# A nanobody against a YdhG-like protein

The target is a YdhG-like domain-containing protein from Rhodobacterales. Its site is mostly helical, with nonpolar and polar side chains intermixed and loop residues alongside.

Target sequence: MSEGVSSFADTQPMPDLPDDIQTQVKKWPAPAQAHFTALRGIVHEVAQRAEIGGLTETLKWGQPSWLPTRPRIGSTLRCDWHETAPQRLSLYVHCQTTLAETMRTLYPGAFAYEGNRALHLALDAPLPEATIDHCALLTLTYHRKSA

Starting nanobody: QVQLQESGGGLVQAGGSLRLSCAASGNVSSIYLTGWYRQAPGKERELVASILYNGVTNYADSVKGRFTISRDNAKNTVYLQMNSLKPEDTAVYYCAASLNYWLLGFGRDASEYDYWGQGTQVTVSS

Backbone model:
Amino acid sequence: MSEGVSSFADTQPMPDLPDDIQTQVKKWPAPAQAHFTALRGIVHEVAQRAEIGGLTETLKWGQPSWLPTRPRIGSTLRCDWHETAPQRLSLYVHCQTTLAETMRTLYPGAFAYEGNRALHLALDAPLPEATIDHCALLTLTYHRKSA
Amino acid sequence: QVQLQESGGGLVQAGGSLRLSCAASGNVSSIYLTGWYRQAPGKERELVASILYNGVTNYADSVKGRFTISRDNAKNTVYLQMNSLKPEDTAVYYCAASLNYWLLGFGRDASEYDYWGQGTQVTVSS
């Protein structure tokens, strides 16, 4: 019998985008919205694959942010577009972590790095999905790394 | 526990090609990095190529453009295609795997690898 019921993947559907985040992202130009959508998909896939026990999506200072819901699992990833730099989408990690330093060491050409917190992506290039997958994994599991 | 089995080594004339295979078994879903190392007589073990779980690769400068690392996830096997072989490529080639995705050396330091295969001999005749 090929009904397919028992052969469905165990993948959970991605939750609806929170209304406040949707309202904010709708203000961004279409290329930034497209990059955000792809980025969000990667972040949710990583969170599920790494079994972090839940992902909180909120705005922080008007910026979409992702944080493991459970404490001491990982660190916050933020995303923003701003009119003063209209050609890029920016990712932010917590400046007191080693995340930006680690990402710069692993992927020196993947982003334009600024300080110890910012990773800038060009909106006129494809999102570097494999690199972002690893960077999201590092961020969301930051507090699970070996001592 | 992870077990690694290399195959595909042998004798080849300079300019020839070989493909090495590294089949992984056991807890393979925990592997984040697979690397090929080589050790020539009287030399230190050195990285040849590595491939991360997300497909990102690294190569030693001496093999860039000649060797290609690839992964077949369905077979849990990593390959090293070696083209334009030279006598200085003669070595025992080892497969190694890491369960750690915090790889600041990008697998360039042998201490970053948790499991090693037994090695396969590659001999390139002049």

Numbering is sequential along each chain, with no antibody scheme. All structures and binding outcomes here are computed, not measured. Each round alters the baseline, the best design so far.

## CDR2 and the target's His134 helix

Problem: Binder Tyr53 hydrogen-bonds to target Asp133 and the His134 backbone, and rests against His134 and Leu137. Binder Asn54 hydrogen-bonds to target Tyr107 and the Ala130 backbone. With proline in place of Tyr53 and glutamine in place of Asn54, how does predicted affinity compare?

Solution: It is lower. The nanobody shifts, and both new residues lie against target Tyr107 without those hydrogen bonds. Either substitution could be responsible.

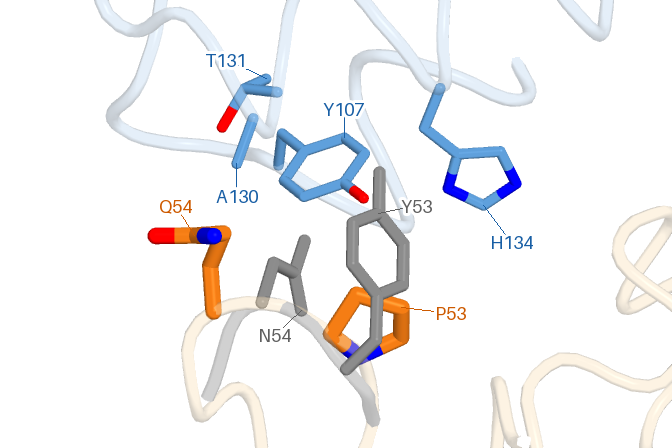
Pro53 and Gln54 near target Tyr107, Ala130 and His134, with the old binder overlaid on the new pose (old side chains gray, new orange, target blue). In every panel, a dashed line is a polar contact in that particular model; only those that persist from model to model count as bonds in the text.

Problem: True or false: methionine in place of Tyr53 alone weakens predicted binding.

Solution: True, and greatly. Met53 only grazes target Tyr107, the pose moves, and binder Asn54 loses its hydrogen bonds too. Tyrosine's ring and hydroxyl probably hold this loop in position.

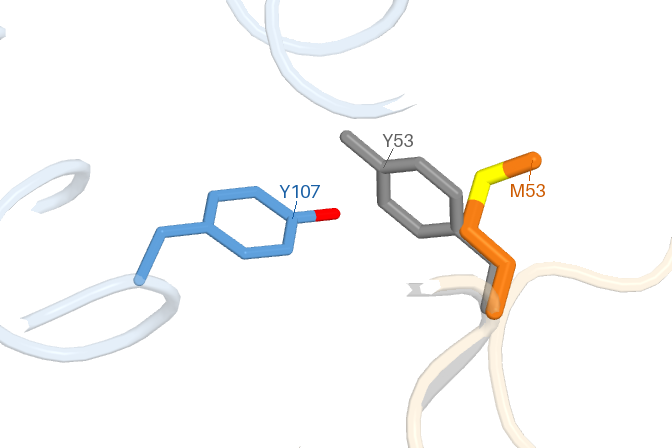
Met53 near target Tyr107, with the old binder overlaid on the new pose.

Problem: Binder Tyr101 lies against target Leu137 and hydrogen-bonds to Thr141 and, through its backbone, His134. Is phenylalanine in place of Tyr101, with asparagine in place of Tyr53, predicted to be stronger, weaker or unchanged?

Solution: Much weaker, with no reliable pose. Losing a hydroxyl at 101 and a ring at 53 could each contribute.

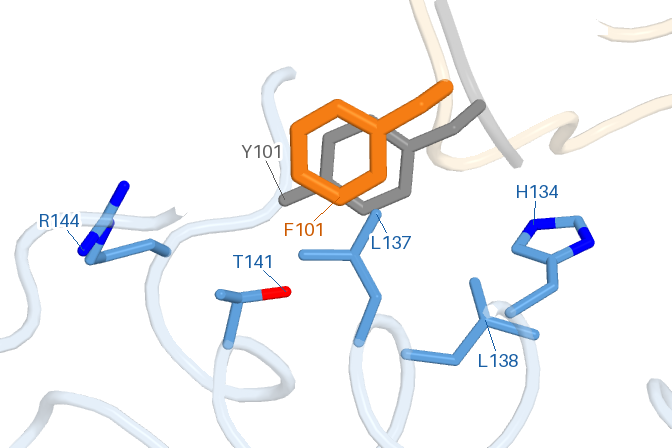
Phe101 near target His134, Leu137 and Thr141.

## CDR3 and its surroundings

Problem: Binder Leu103 just brushes target Leu106. With isoleucine in its place, does predicted binding stay the same?

Solution: Yes, roughly, so the baseline stands. Ile103 makes the same faint contact, as might be expected of an equally large nonpolar side chain.

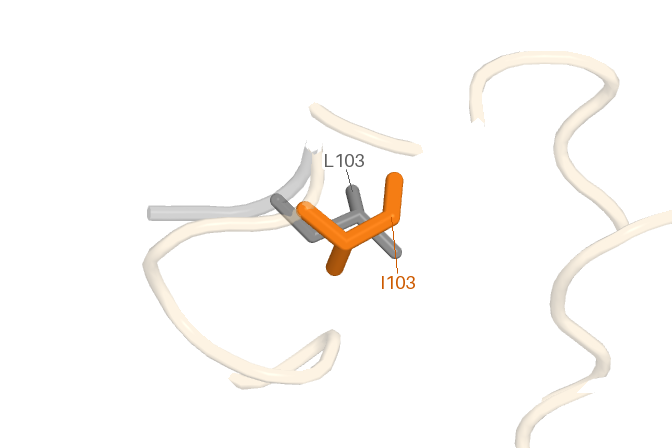
Isoleucine in place of Leu103.

Problem: Binder Trp102 nestles against target Leu99, Thr102, Leu138, Tyr142 and Lys145. Imagine phenylalanine in its place: how does predicted affinity compare?

Solution: It drops. Phe102 keeps only target Leu138 and Tyr142, suggesting that the smaller ring cannot span this largely hydrophobic patch.

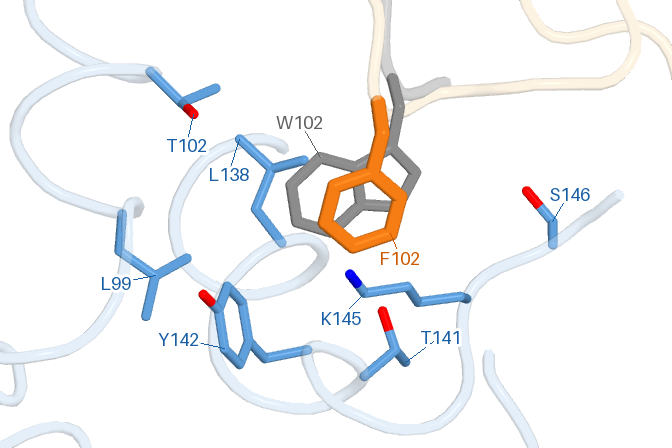
Phe102 near target Leu99, Thr102, Leu138 and Tyr142.

Problem: Binder Phe106 sits against target Leu106. True or false: tryptophan in place of Phe106 weakens predicted binding.

Solution: False; it improves, and this becomes the baseline. Trp106 keeps target Leu106, hydrogen-bonds to its backbone and reaches Tyr107, while binder Leu104 gains target Thr105. The broader ring, with its NH donor, likely fits this surface better.

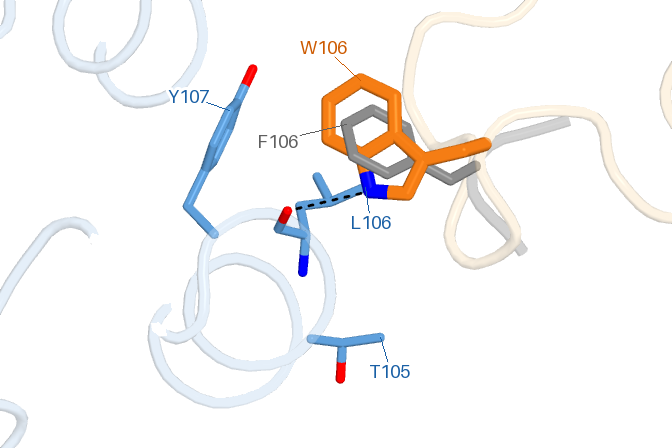
Trp106 near target Thr105, Leu106 and Tyr107.

Problem: Back in CDR2, Tyr53 engages target Asp133, His134 and Leu137. Where does isoleucine in its place fall in the prediction: stronger, weaker or no change?

Solution: Far weaker, and the model finds no convincing pose. A nonpolar side chain apparently cannot replace a ring that also hydrogen-bonds.

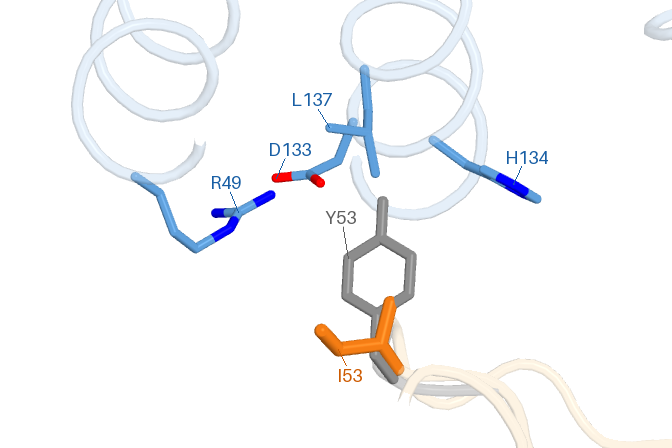
Ile53, overlaid on the earlier pose, near target Asp133, His134 and Leu137.

Problem: Binder Trp102 covers the patch around target Leu138, and binder Trp106 covers target Leu106 and Tyr107. With asparagine in place of Trp102 and leucine in place of Trp106, does predicted binding hold steady?

Solution: No, it decreases. Asn102 merely skims target Leu138 and Ser146, while the binder's new Leu106 keeps only target Leu106. Lost aromatic surface at either position could explain it.

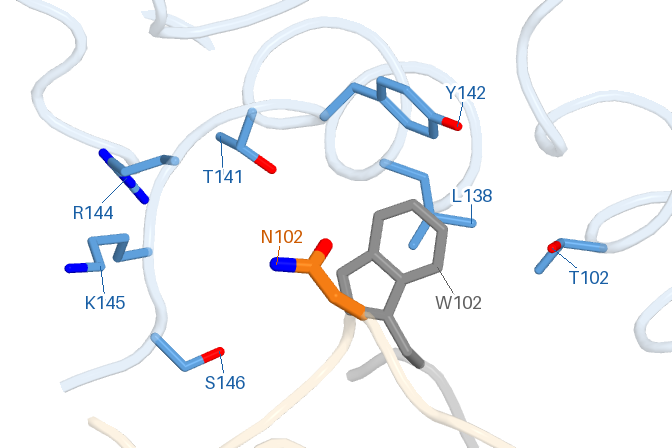
Asn102 near target Thr102, Leu138, Tyr142 and Ser146.

Problem: Binder Leu99 lightly touches target Lys145. How does predicted affinity compare with proline in its place?

Solution: It is comparable, and the substitution is not kept. Pro99 makes no lasting contact, so the original touch probably adds little.

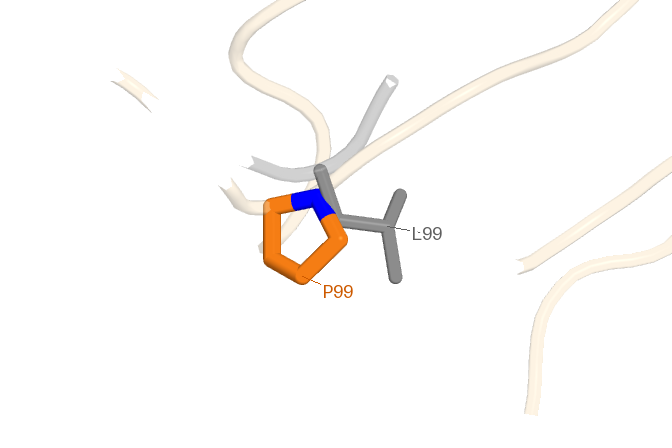
Proline in place of binder Leu99.

Problem: Binder Leu103 grazes target Leu106, which binder Trp106 leans on. True or false: glutamate in place of Leu103, with threonine in place of Trp106, weakens predicted binding.

Solution: True, by a wide margin. Neither new residue holds a contact, and binder Leu104 loses target Thr105. The missing ring is a plausible cause, but the added charge may also matter.

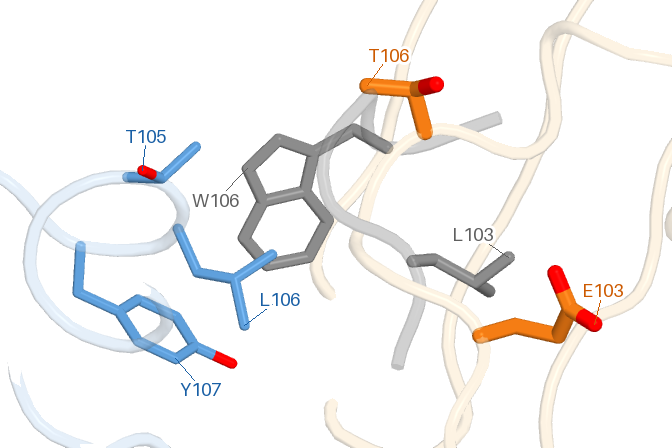
Glu103 and Thr106 near target Thr105, Leu106 and Tyr107.

## The loops around target Leu106, Tyr107 and Leu137

Problem: Binder Ser30, in CDR1, has no steady target contact, and Val56, in CDR2, meets target Tyr107. Is lysine in place of Ser30, with phenylalanine in place of Val56, predicted to be stronger, weaker or unchanged?

Solution: Stronger, and both join the baseline. Phe56 spans target Tyr107 and Ala130, though binder Leu52 loses target His134. Lys30 still makes no steady contact. The added ring is the likelier explanation, but neither substitution is tested alone.

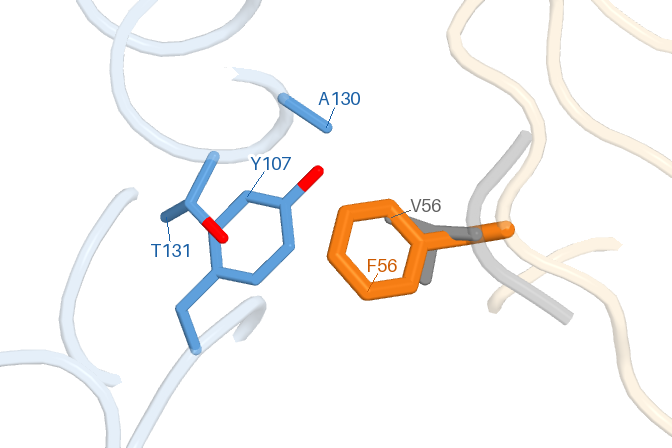
Phe56 near target Tyr107, Ala130 and Thr131.

Problem: With phenylalanine in place of Leu103, which only brushes target Leu106, does predicted binding stay the same?

Solution: No, it falls. Phe103 has no stable target contact. Losing so faint a touch hardly explains this; the ring may be too bulky for the loop.

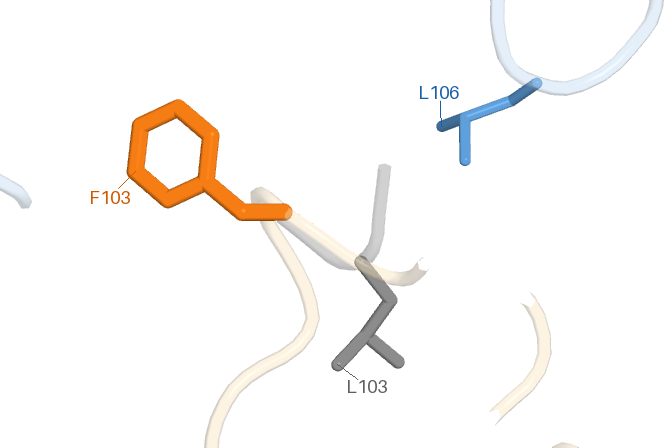
Phe103 near target Leu106.

Problem: Binder Leu104 rests on target Thr102, Thr105 and Leu106. Imagine glycine in its place: how does predicted affinity compare?

Solution: It is lower. Gly104 loses these contacts, having no side chain to cover the helix, and may also loosen the loop.

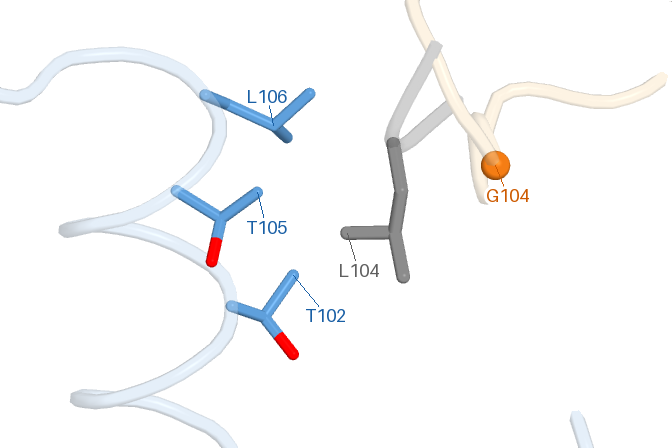
Gly104 near target Thr102, Thr105 and Leu106.

Problem: Binder Tyr101 now lies across target Leu137 and Leu138, hydrogen-bonding to His134 and Thr141. True or false: lysine in its place weakens predicted binding.

Solution: True, severely. Lys101 finds no steady partner, the nanobody shifts, and binder Phe56 and Trp106 lose contacts as well. A flexible, charged chain seems a poor replacement for a ring over these leucines.

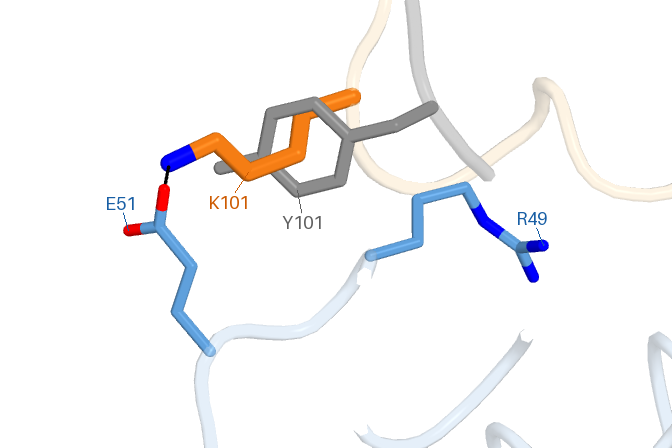
Lys101 near target Arg49 and Glu51, with the old binder overlaid on the new pose.

Problem: Binder Tyr53 still meets target Asp133, His134 and Leu137. On the current baseline, is isoleucine in its place predicted to be stronger, weaker or unchanged?

Solution: Much weaker again, without a trustworthy pose. Adding Lys30 and Phe56 does not appear to make the tyrosine dispensable.

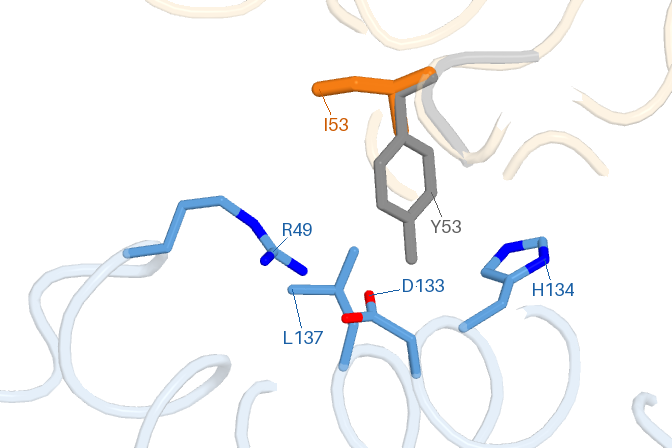
Ile53, overlaid on the earlier pose, near target Arg49, Asp133, His134 and Leu137.

Problem: If valine in place of Leu103, beside target Leu106, is the only difference, does predicted binding stay the same?

Solution: No, it increases, making this the baseline. Val103 still only grazes target Leu106, while binder Leu52 regains target His134. Its own contacts don't explain the gain. Since isoleucine is neutral and phenylalanine worse, a smaller side chain may suit the loop.

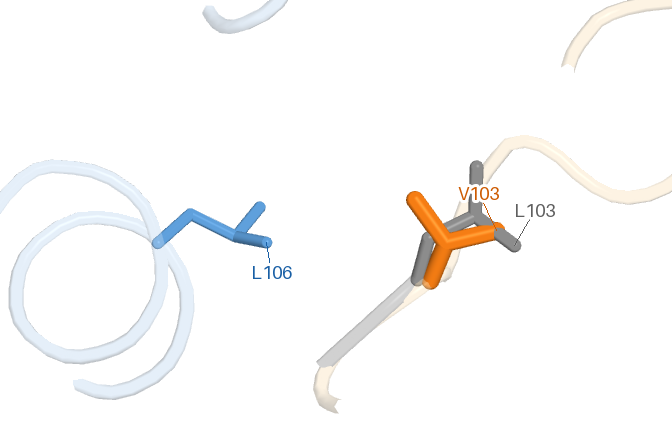
Val103 near target Leu106.

Problem: Binder Trp102 contacts target Leu99, Thr102, Leu138 and Tyr142, and binder Trp106 contacts target Leu106 and Tyr107. How does predicted affinity compare with phenylalanine in place of Trp102 and arginine in place of Trp106?

Solution: It is far lower. Phe102 retains only target Thr102 and Leu138. Arg106 touches target Leu106 and hydrogen-bonds to its backbone, but misses Tyr107. Phe102 alone was already unfavorable, and this hydrogen bond seems unable to offset the lost packing.

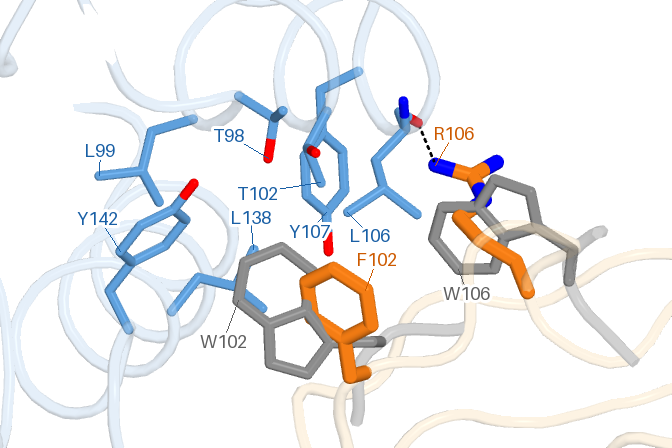
Phe102 and Arg106 near target Thr102, Leu106, Tyr107 and Leu138.

## What the target wants

The best design overall carries Lys30, Phe56, Val103 and Trp106. It is predicted to bind far better than the start, with a confidently modelled interface.

Final nanobody: QVQLQESGGGLVQAGGSLRLSCAASGNVSKIYLTGWYRQAPGKERELVASILYNGFTNYADSVKGRFTISRDNAKNTVYLQMNSLKPEDTAVYYCAASLNYWVLGWGRDASEYDYWGQGTQVTVSS

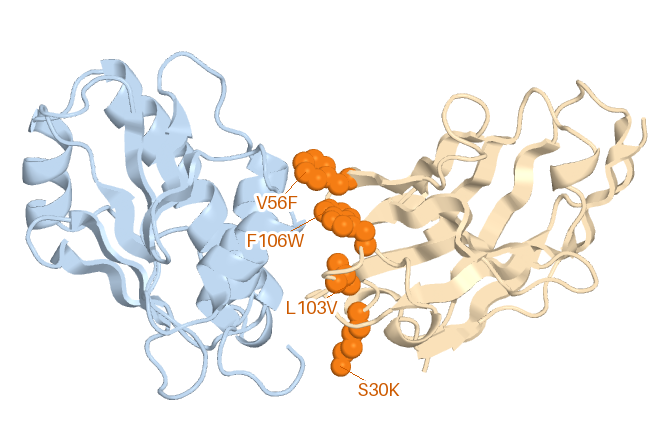
The final complex, with the target pale blue, the binder pale orange and substituted side chains as orange spheres.

The predictions favor aromatic anchors on the binder. Tyr53 and Tyr101 combine ring packing around target Leu137 with hydrogen bonds to Asp133, His134 and Thr141. Trp102 spans target Leu99, Thr102, Leu138 and Tyr142. Trp106 covers target Leu106 and Tyr107; its hydrogen bond is absent from the final model, so breadth may matter more.

Around these anchors, the predictions favor leucine at binder position 104 and compact valine at 103. Phe56 adds packing on target Tyr107 and Ala130, though it shares credit with Lys30, and Asn54 hydrogen-bonds to the same pair. They argue against replacing Tyr53, shrinking either tryptophan, or putting lysine at 101, phenylalanine at 103 or glycine at 104.